# Shaping a minibinder against ribosomal protein L7/L12

The target, from Pseudomonas 50S ribosomal protein L7/L12: MEHPSMSTDEQEAAAYEETEFVVVLLDAGVKKTDVIKAIRESTGLGLKEAKAIVDAAPAQILTVNSMGAAVAKQNAETIKKILEEAGAKVEIR

The starting binder, 84 residues long: SADRPVEVEPRDLDGRVRVVRIRARALGRSFLRFLREPNPSGIPNFLQVEFMLDEDGRRRAYLANIFKYPDGSLRIVARRLPPQ

The two are predicted to dock like this:
């Protein structure tokens, strides 16, 4: 029985049939600070990274992909909703 | 390469954080493509993928948030997905 303490744990992640839902940030809108906050909260990434994503719009810089179809669709829709509530224009492709 | 080890920081539902190493292929073909694609000039790239870890004989789903910096370095933070 292996219970890792807090060190690096080398595990084989399961390969899975991929399902891709692309979330496209079409326009960050006028409330860029709110969109930055929404990205930080949904991803766990730092401020500089989230700001860089927002500043790159209206480009297709934000891409969401997942290895599980049902969860991937739900995750993409959740991110889209969060970003839209912050004032962004978002599309799932 | 697909055999490249990457470090992932999974977080359990109770917020515990640890570091695991997995092979890049285990994050899927979209991740392998993401690794090969150039960053926009001066701008980090972002990809979100779901993957499974085998922990204590159980498979658990995680959502990985992957940030690739222009210098090629990665940060991969994952959170455990609740069972449904």
């Amino acid at each position: 029985m292996e219970h890792p303490s807090m060190s690096t744990d080398e595990q084989e992640a399961a390969a899975y049939e991929e399902t891709e839902f692309v979330v496209v940030l079409l326009d960050a809108g006028v409330k860029k600070t709110d969109v930055i906050k929404a990205i930080r909260e949904s991803t766990g990434l730092g401020l500089k990274e989230a700001k860089a994503i927002v500043d790159a719009a209206p480009a297709q810089i934000l891409t969401v992909n997942s290895m599980g179809a049902a969860v991937a669709k739900q995750n993409a829709e959740t991110i889209k909703k969060i970003l839209e509530e912050a004032g962004a224009k978002v599309e799932i492709r | 390469s697909a055999d490249r080890p990457v470090e992932v920081e999974p977080r359990d539902l109770d917020g515990r954080v640890r570091v695991v190493r997995i092979r890049a292929r285990a994050l899927g073909r979209s991740f392998l493509r993401f690794l090969r694609e150039p960053n926009p000039s001066g701008i980090p790239n972002f990809l979100q993928v779901e993957f499974m870890l085998d922990e204590d004989g159980r498979r658990r789903a995680y959502l990985a948030n992957i940030f690739k910096y222009p210098d090629g370095s990665l940060r991969i933070v994952a959170r455990r997905l609740p069972p449904q």

At the site, the binder's third strand lies along the target strand spanning L62 to S66. The binder's first helix faces target E18 and E20, and its fourth strand meets target T43, L45 and E49.

Every structure and every effect on binding here is computed, not measured. Each mutant is compared with the template, the best design so far.

## 1. Position 46

Binder F46, in the third strand, rests against target T43, L45 and L62. Is F to V at position 46 bad news for binding?

Prediction: No, it is good news, and this mutant becomes the template. The binder shifts, and V46 keeps L45 and L62 while adding a backbone hydrogen bond with target T63. The smaller, strand-favoring valine probably lets the two strands pair more closely.

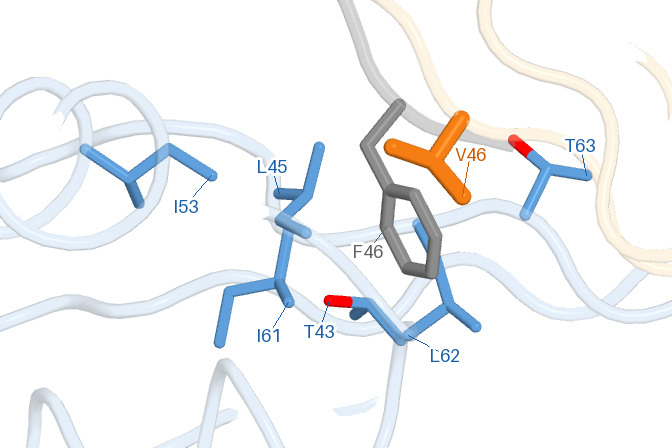
F to V at position 46 near target T43, L45, L62 and T63, with the old side chain gray, the new one orange and target residues blue. Throughout, dashed lines are the polar contacts of just the one model drawn; some don't hold up in repeat predictions, and the text doesn't count them.

## 2. Positions 27, 50 and 54

Binder loop residue L27 grazes target A15. In the third strand, E50 hydrogen-bonds to target N65, S66 and M67, while D54 skims Q11 and E12. Do L to E at position 27, E to S at position 50 and D to H at position 54 strengthen or weaken the complex?

Prediction: Neither, so the template stands. The binder moves, E27 and H54 find no lasting partner, and S50 keeps only the backbone bond with target N65. The other contacts of E50 may be dispensable, though the changes could offset one another.

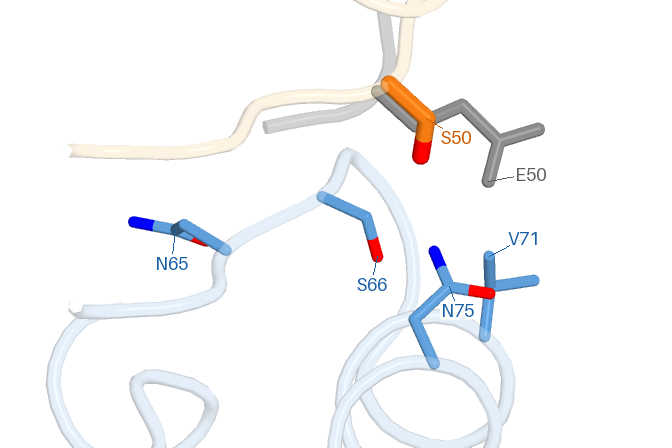
E to S at position 50 near target N65, S66, V71 and N75, with the old binder laid onto the new pose.

## 3. Position 48

Binder Q48, in the third strand, pairs through its backbone with target T63 and N65. Does Q to M at position 48 undermine what the template does well?

Prediction: No, it keeps pace, and Q48 stays. M48 preserves the pairing and reaches hydrophobic target L62, V64 and I79. Since this packing brings no clear benefit, the backbone seems to matter most here.

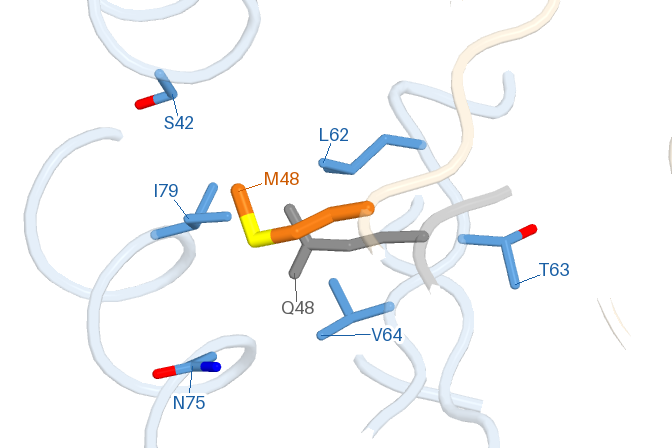
Q to M at position 48 near target L62, T63, V64 and I79.

## 4. Position 67

Binder F67, in the fourth strand, lies against target T43, G44 and L45. Say we make the change F to V at position 67: gain, loss or no real change?

Prediction: A gain, carried forward. V67 touches only L45, but binder V46 now meets target T43, and binder N65 bonds to the backbone of target S42. Removing the ring may let these neighbors settle closer.

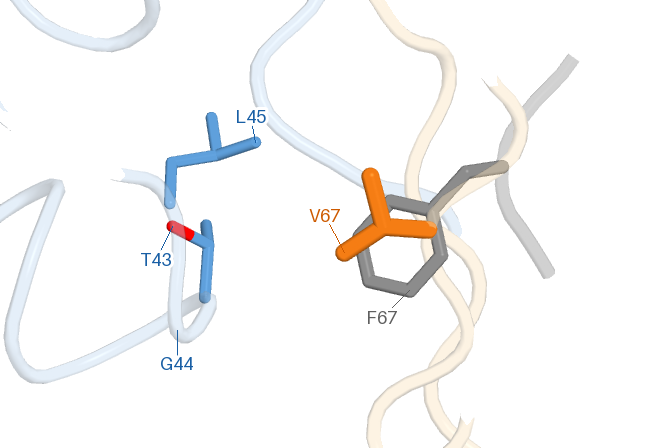
F to V at position 67 near target T43, G44 and L45.

## 5. Position 47

Binder L47, in the third strand, leans on target T63. What is the binding outcome of L to V at position 47?

Prediction: A reduction, so L47 stays. V47 still touches T63, and hydrogen bonds even appear elsewhere, so the contacts do not explain the loss.

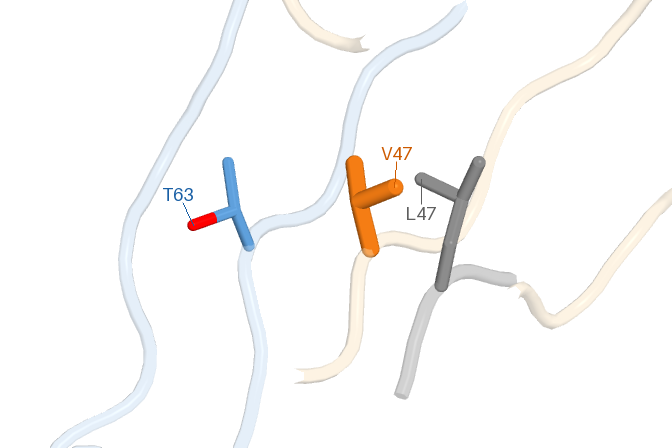
L to V at position 47 beside target T63.

## 6. Positions 29, 47 and 69

Binder R29, in the first helix, brushes target E18, L47 rests on T63, and fourth-strand Y69 just reaches E49. Are R to L at position 29, L to F at position 47 and Y to M at position 69 bad news for binding?

Prediction: Yes, and the mutant is set aside. L29 grazes target A13 and E17, F47 covers T63 and N65, and M69 meets E49, but the binder shifts and its P44 leaves target L45. Losing a positive charge beside glutamates could hurt, though no single change can be blamed.

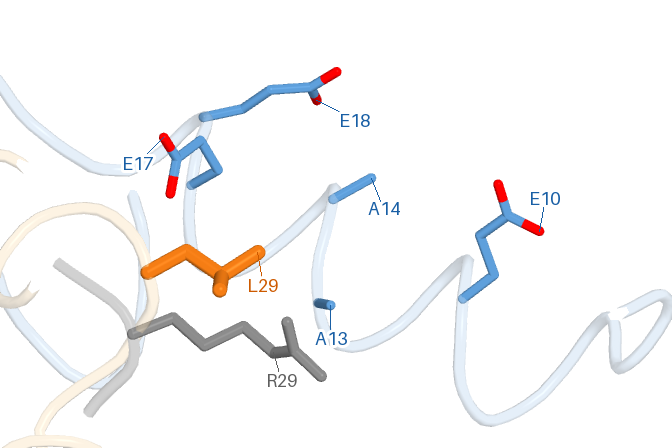
R to L at position 29 near target A13, E17 and E18.

## 7. Positions 26, 52 and 80

Binder M52, in the third strand, touches target M67, while loop residue A26 and fifth-strand R80 have no regular partner. Do A to D at position 26, M to E at position 52 and R to E at position 80 strengthen or weaken the complex?

Prediction: They strengthen it, and all three join the template. Of the new residues, only D26 even grazes the target, at M67. In the shifted pose, binder S30 bonds to target E20, binder I43 meets target A52, and binder R75 bonds to the backbone of target G44, although binder E50 loses its bond to target S66. The benefit looks indirect and belongs to the set as a whole.

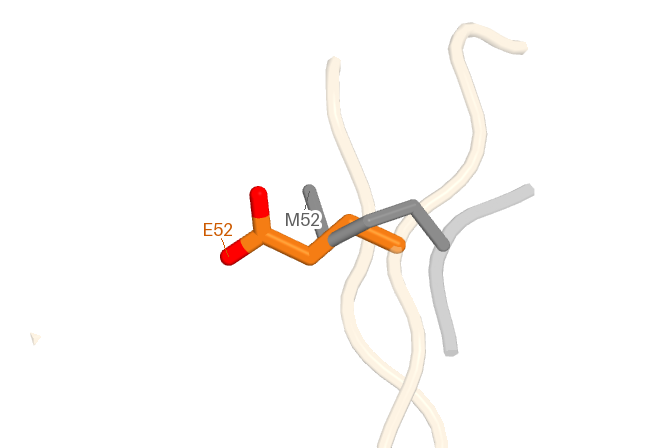
M to E at position 52, with the old binder laid onto the new pose and no target residue close enough to draw.

## 8. Position 10

Binder P10 sits in a loop with no consistent target contact. Does P to L at position 10 undermine the template's hold?

Prediction: No, it holds level, and P10 stays. Contacts elsewhere reshuffle, but L10 is no more engaged than the proline, which probably explains the indifference.

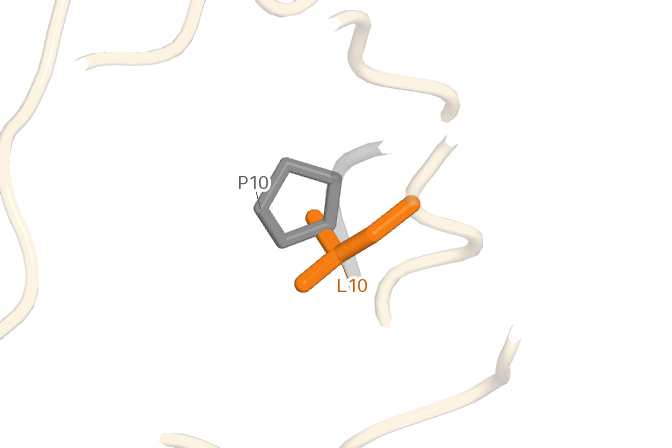
P to L at position 10, with no target residue close enough to draw.

## 9. Position 30

Binder S30, in the first helix, hydrogen-bonds to target E18, E20 and N65. Suppose we try S to T at position 30: gain, loss or no real change?

Prediction: No real change, and the template keeps S30. Threonine also carries a hydroxyl and makes the same bonds, and its added packing on E20 apparently contributes little.

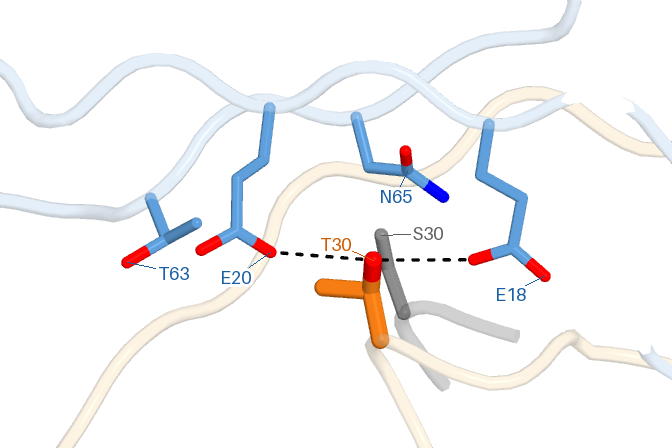
S to T at position 30 near target E18, E20 and N65.

## 10. Position 28

Binder G28, in the loop before the first helix, lightly touches target Y16 and E18. What does G to Y at position 28 do to binding?

Prediction: A large reduction, so G28 stays. Y28 contacts target Y16, S66 and M67, but the binder moves, losing the packing of its R29 on target A14 and its S30 on target N65. The ring may crowd the helix, or the loop may need glycine's backbone freedom.

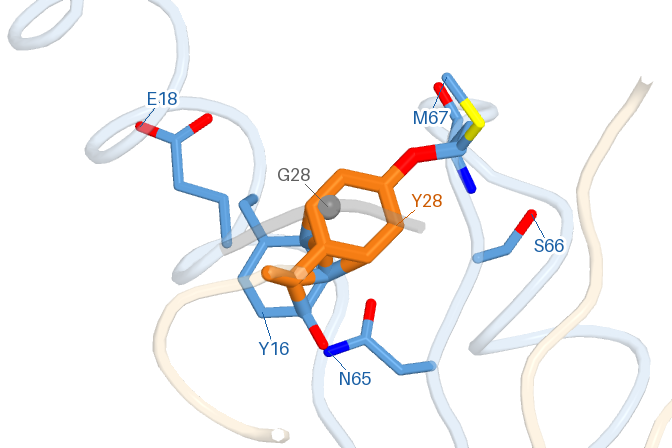
G to Y at position 28 near target Y16, S66 and M67.

## 11. Position 25

Binder loop residue R25 skims target E12 and Y16. Is R to K at position 25 bad news for binding?

Prediction: Neither good nor bad, and R25 remains. K25 still brushes E12, and keeping the positive charge may be enough at this loose contact.

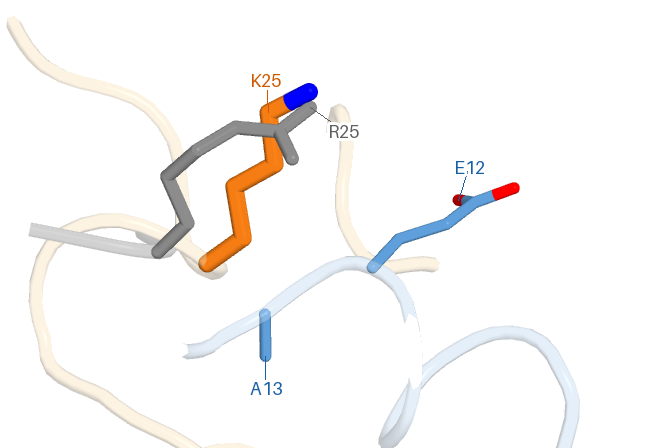
R to K at position 25 near target E12 and A13.

## 12. Position 30

Binder S30 links its helix to target E18, E20 and N65. Does S to N at position 30 strengthen or weaken the complex?

Prediction: It does neither, and the template is unchanged. N30 gives up the side-chain bonds to both glutamates but keeps its backbone bond to E18 and its bond to target N65. Serine, threonine and asparagine all share those, which may be what counts.

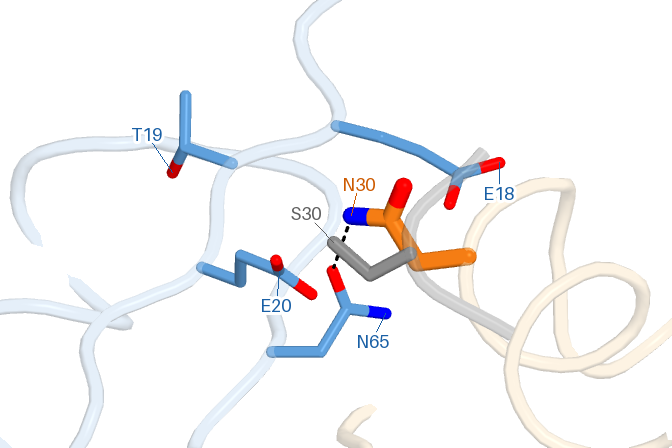
S to N at position 30 near target E18, E20 and N65.

## 13. Position 65

Binder N65, in the fourth strand, hydrogen-bonds to the backbone of target S42 and T43. Does N to Q at position 65 undermine what the template does well?

Prediction: Yes, severely, so the asparagine stays. Q65 keeps the S42 bond and still touches T43, but loses the bond to it, and binder P44 parts from target L45. The extra methylene probably puts the amide out of register.

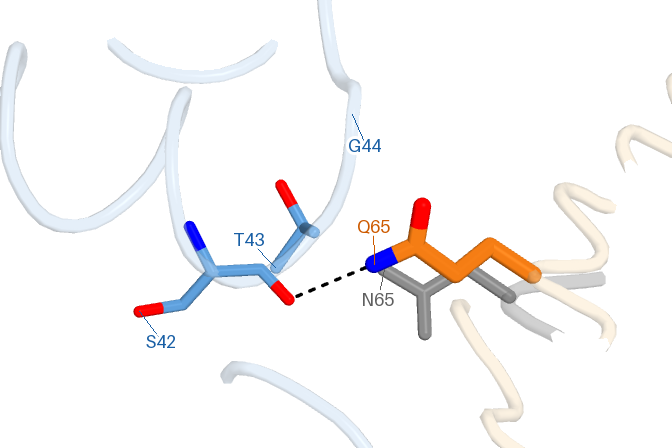
N to Q at binder position 65 near target S42, T43 and G44.

## 14. Position 49

Binder V49, in the third strand, makes only glancing contact with target N65. Say we introduce V to S at position 49: gain, loss or no real change?

Prediction: A gain, and this is the new template. S49 hydrogen-bonds to target N65, which also picks up a bond from the backbone of binder L27 and packing from binder L47. A small hydroxyl seems to suit this amide better than valine's methyl groups.

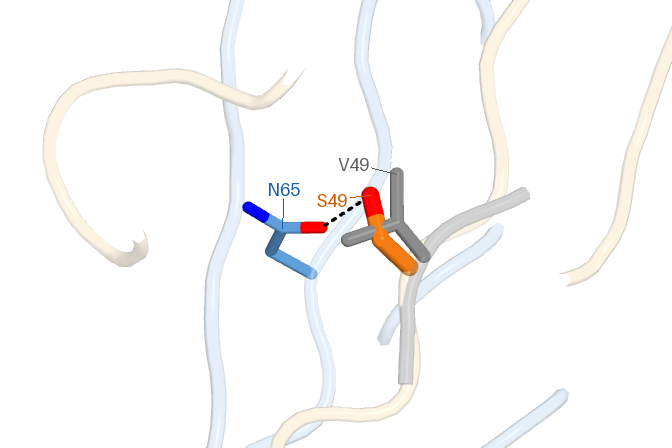
V to S at position 49 beside target N65.

## 15. Positions 1, 27 and 32

The backbones of binder S1 and L27 bond to target D9 and N65 respectively, and L32, in the first helix, rests on D9. What is the binding outcome of S to P at position 1, L to V at position 27 and L to V at position 32?

Prediction: A reduction, and none is kept. V27 retains its bond, but P1 and V32 both lose D9. That is a plausible cause, though the changes are not tested separately.

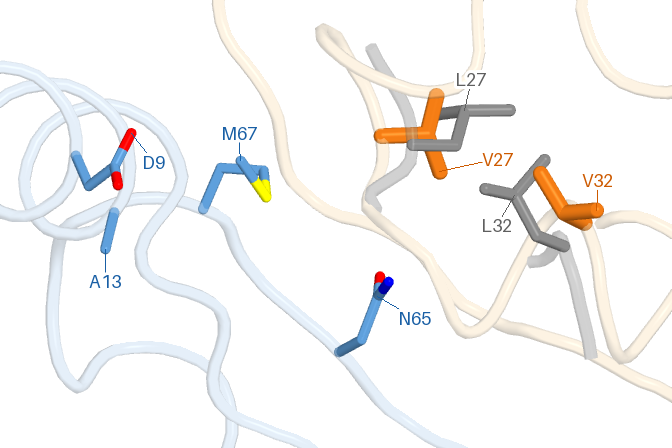
L to V at positions 27 and 32 near target D9, A13, N65 and M67.

## 16. Position 27

Binder L27 reaches target N65 through a backbone hydrogen bond. Is L to N at position 27 bad news for binding?

Prediction: Yes, very bad news, so L27 stays. N27 touches target Y16 instead, and binder L47 also loses target N65. Leucine may hold the loop in place for that bond. Glutamate is tolerated here in mutant 2, but alongside other changes and before the bond exists.

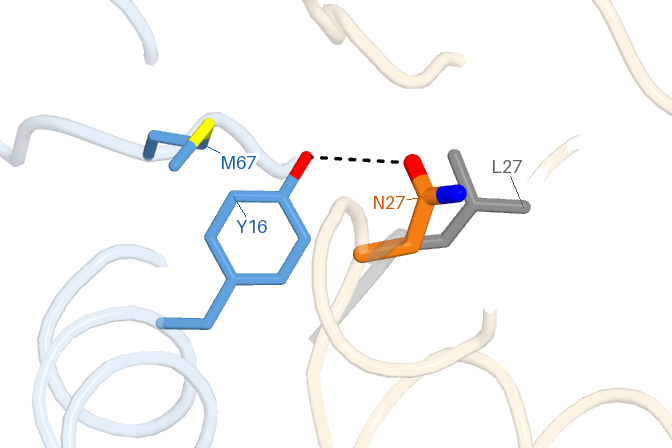
L to N at position 27 near target Y16 and M67.

## What this target wants

The best design overall is mutant 14: SADRPVEVEPRDLDGRVRVVRIRARDLGRSFLRFLREPNPSGIPNVLQSEFELDEDGRRRAYLANIVKYPDGSLRIVARELPPQ

It carries V46, V67, D26, E52, E80 and S49. It is predicted to bind far better than the starting binder, and its modelled interface is a confident one.

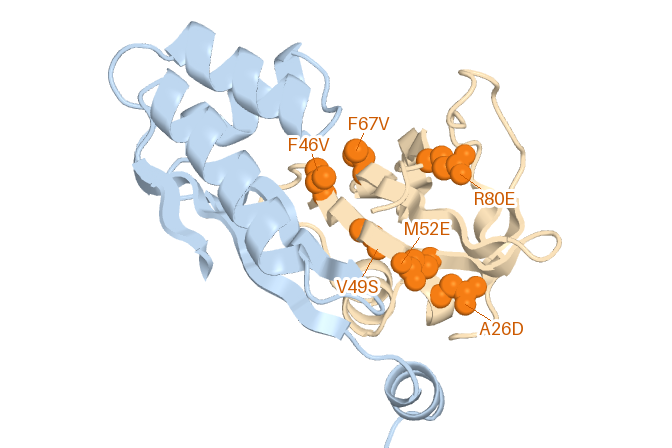
The whole final complex, with the target pale blue, the binder pale orange and side chains that differ from the start as orange spheres.

The predictions favor backbone pairing of binder positions 46, 48 and 50 with target T63, N65 and M67. They prefer valine to phenylalanine at binder positions 46 and 67, beside target L45, and asparagine at binder position 65 for the backbone of target S42 and T43.

Around target N65, they favor serine at binder position 49, leucine at 27 and 47, and a small polar residue at 30. The best model also pairs binder R25, R33 and R36 with target E12, E20 and E10, though no mutant isolates the value of those charges.

In the binder, the predictions argue against tyrosine at 28, glutamine at 65, asparagine at 27 and valine at 47, and more tentatively against giving up contact with target D9. Extra packing alone does not reliably improve predicted binding.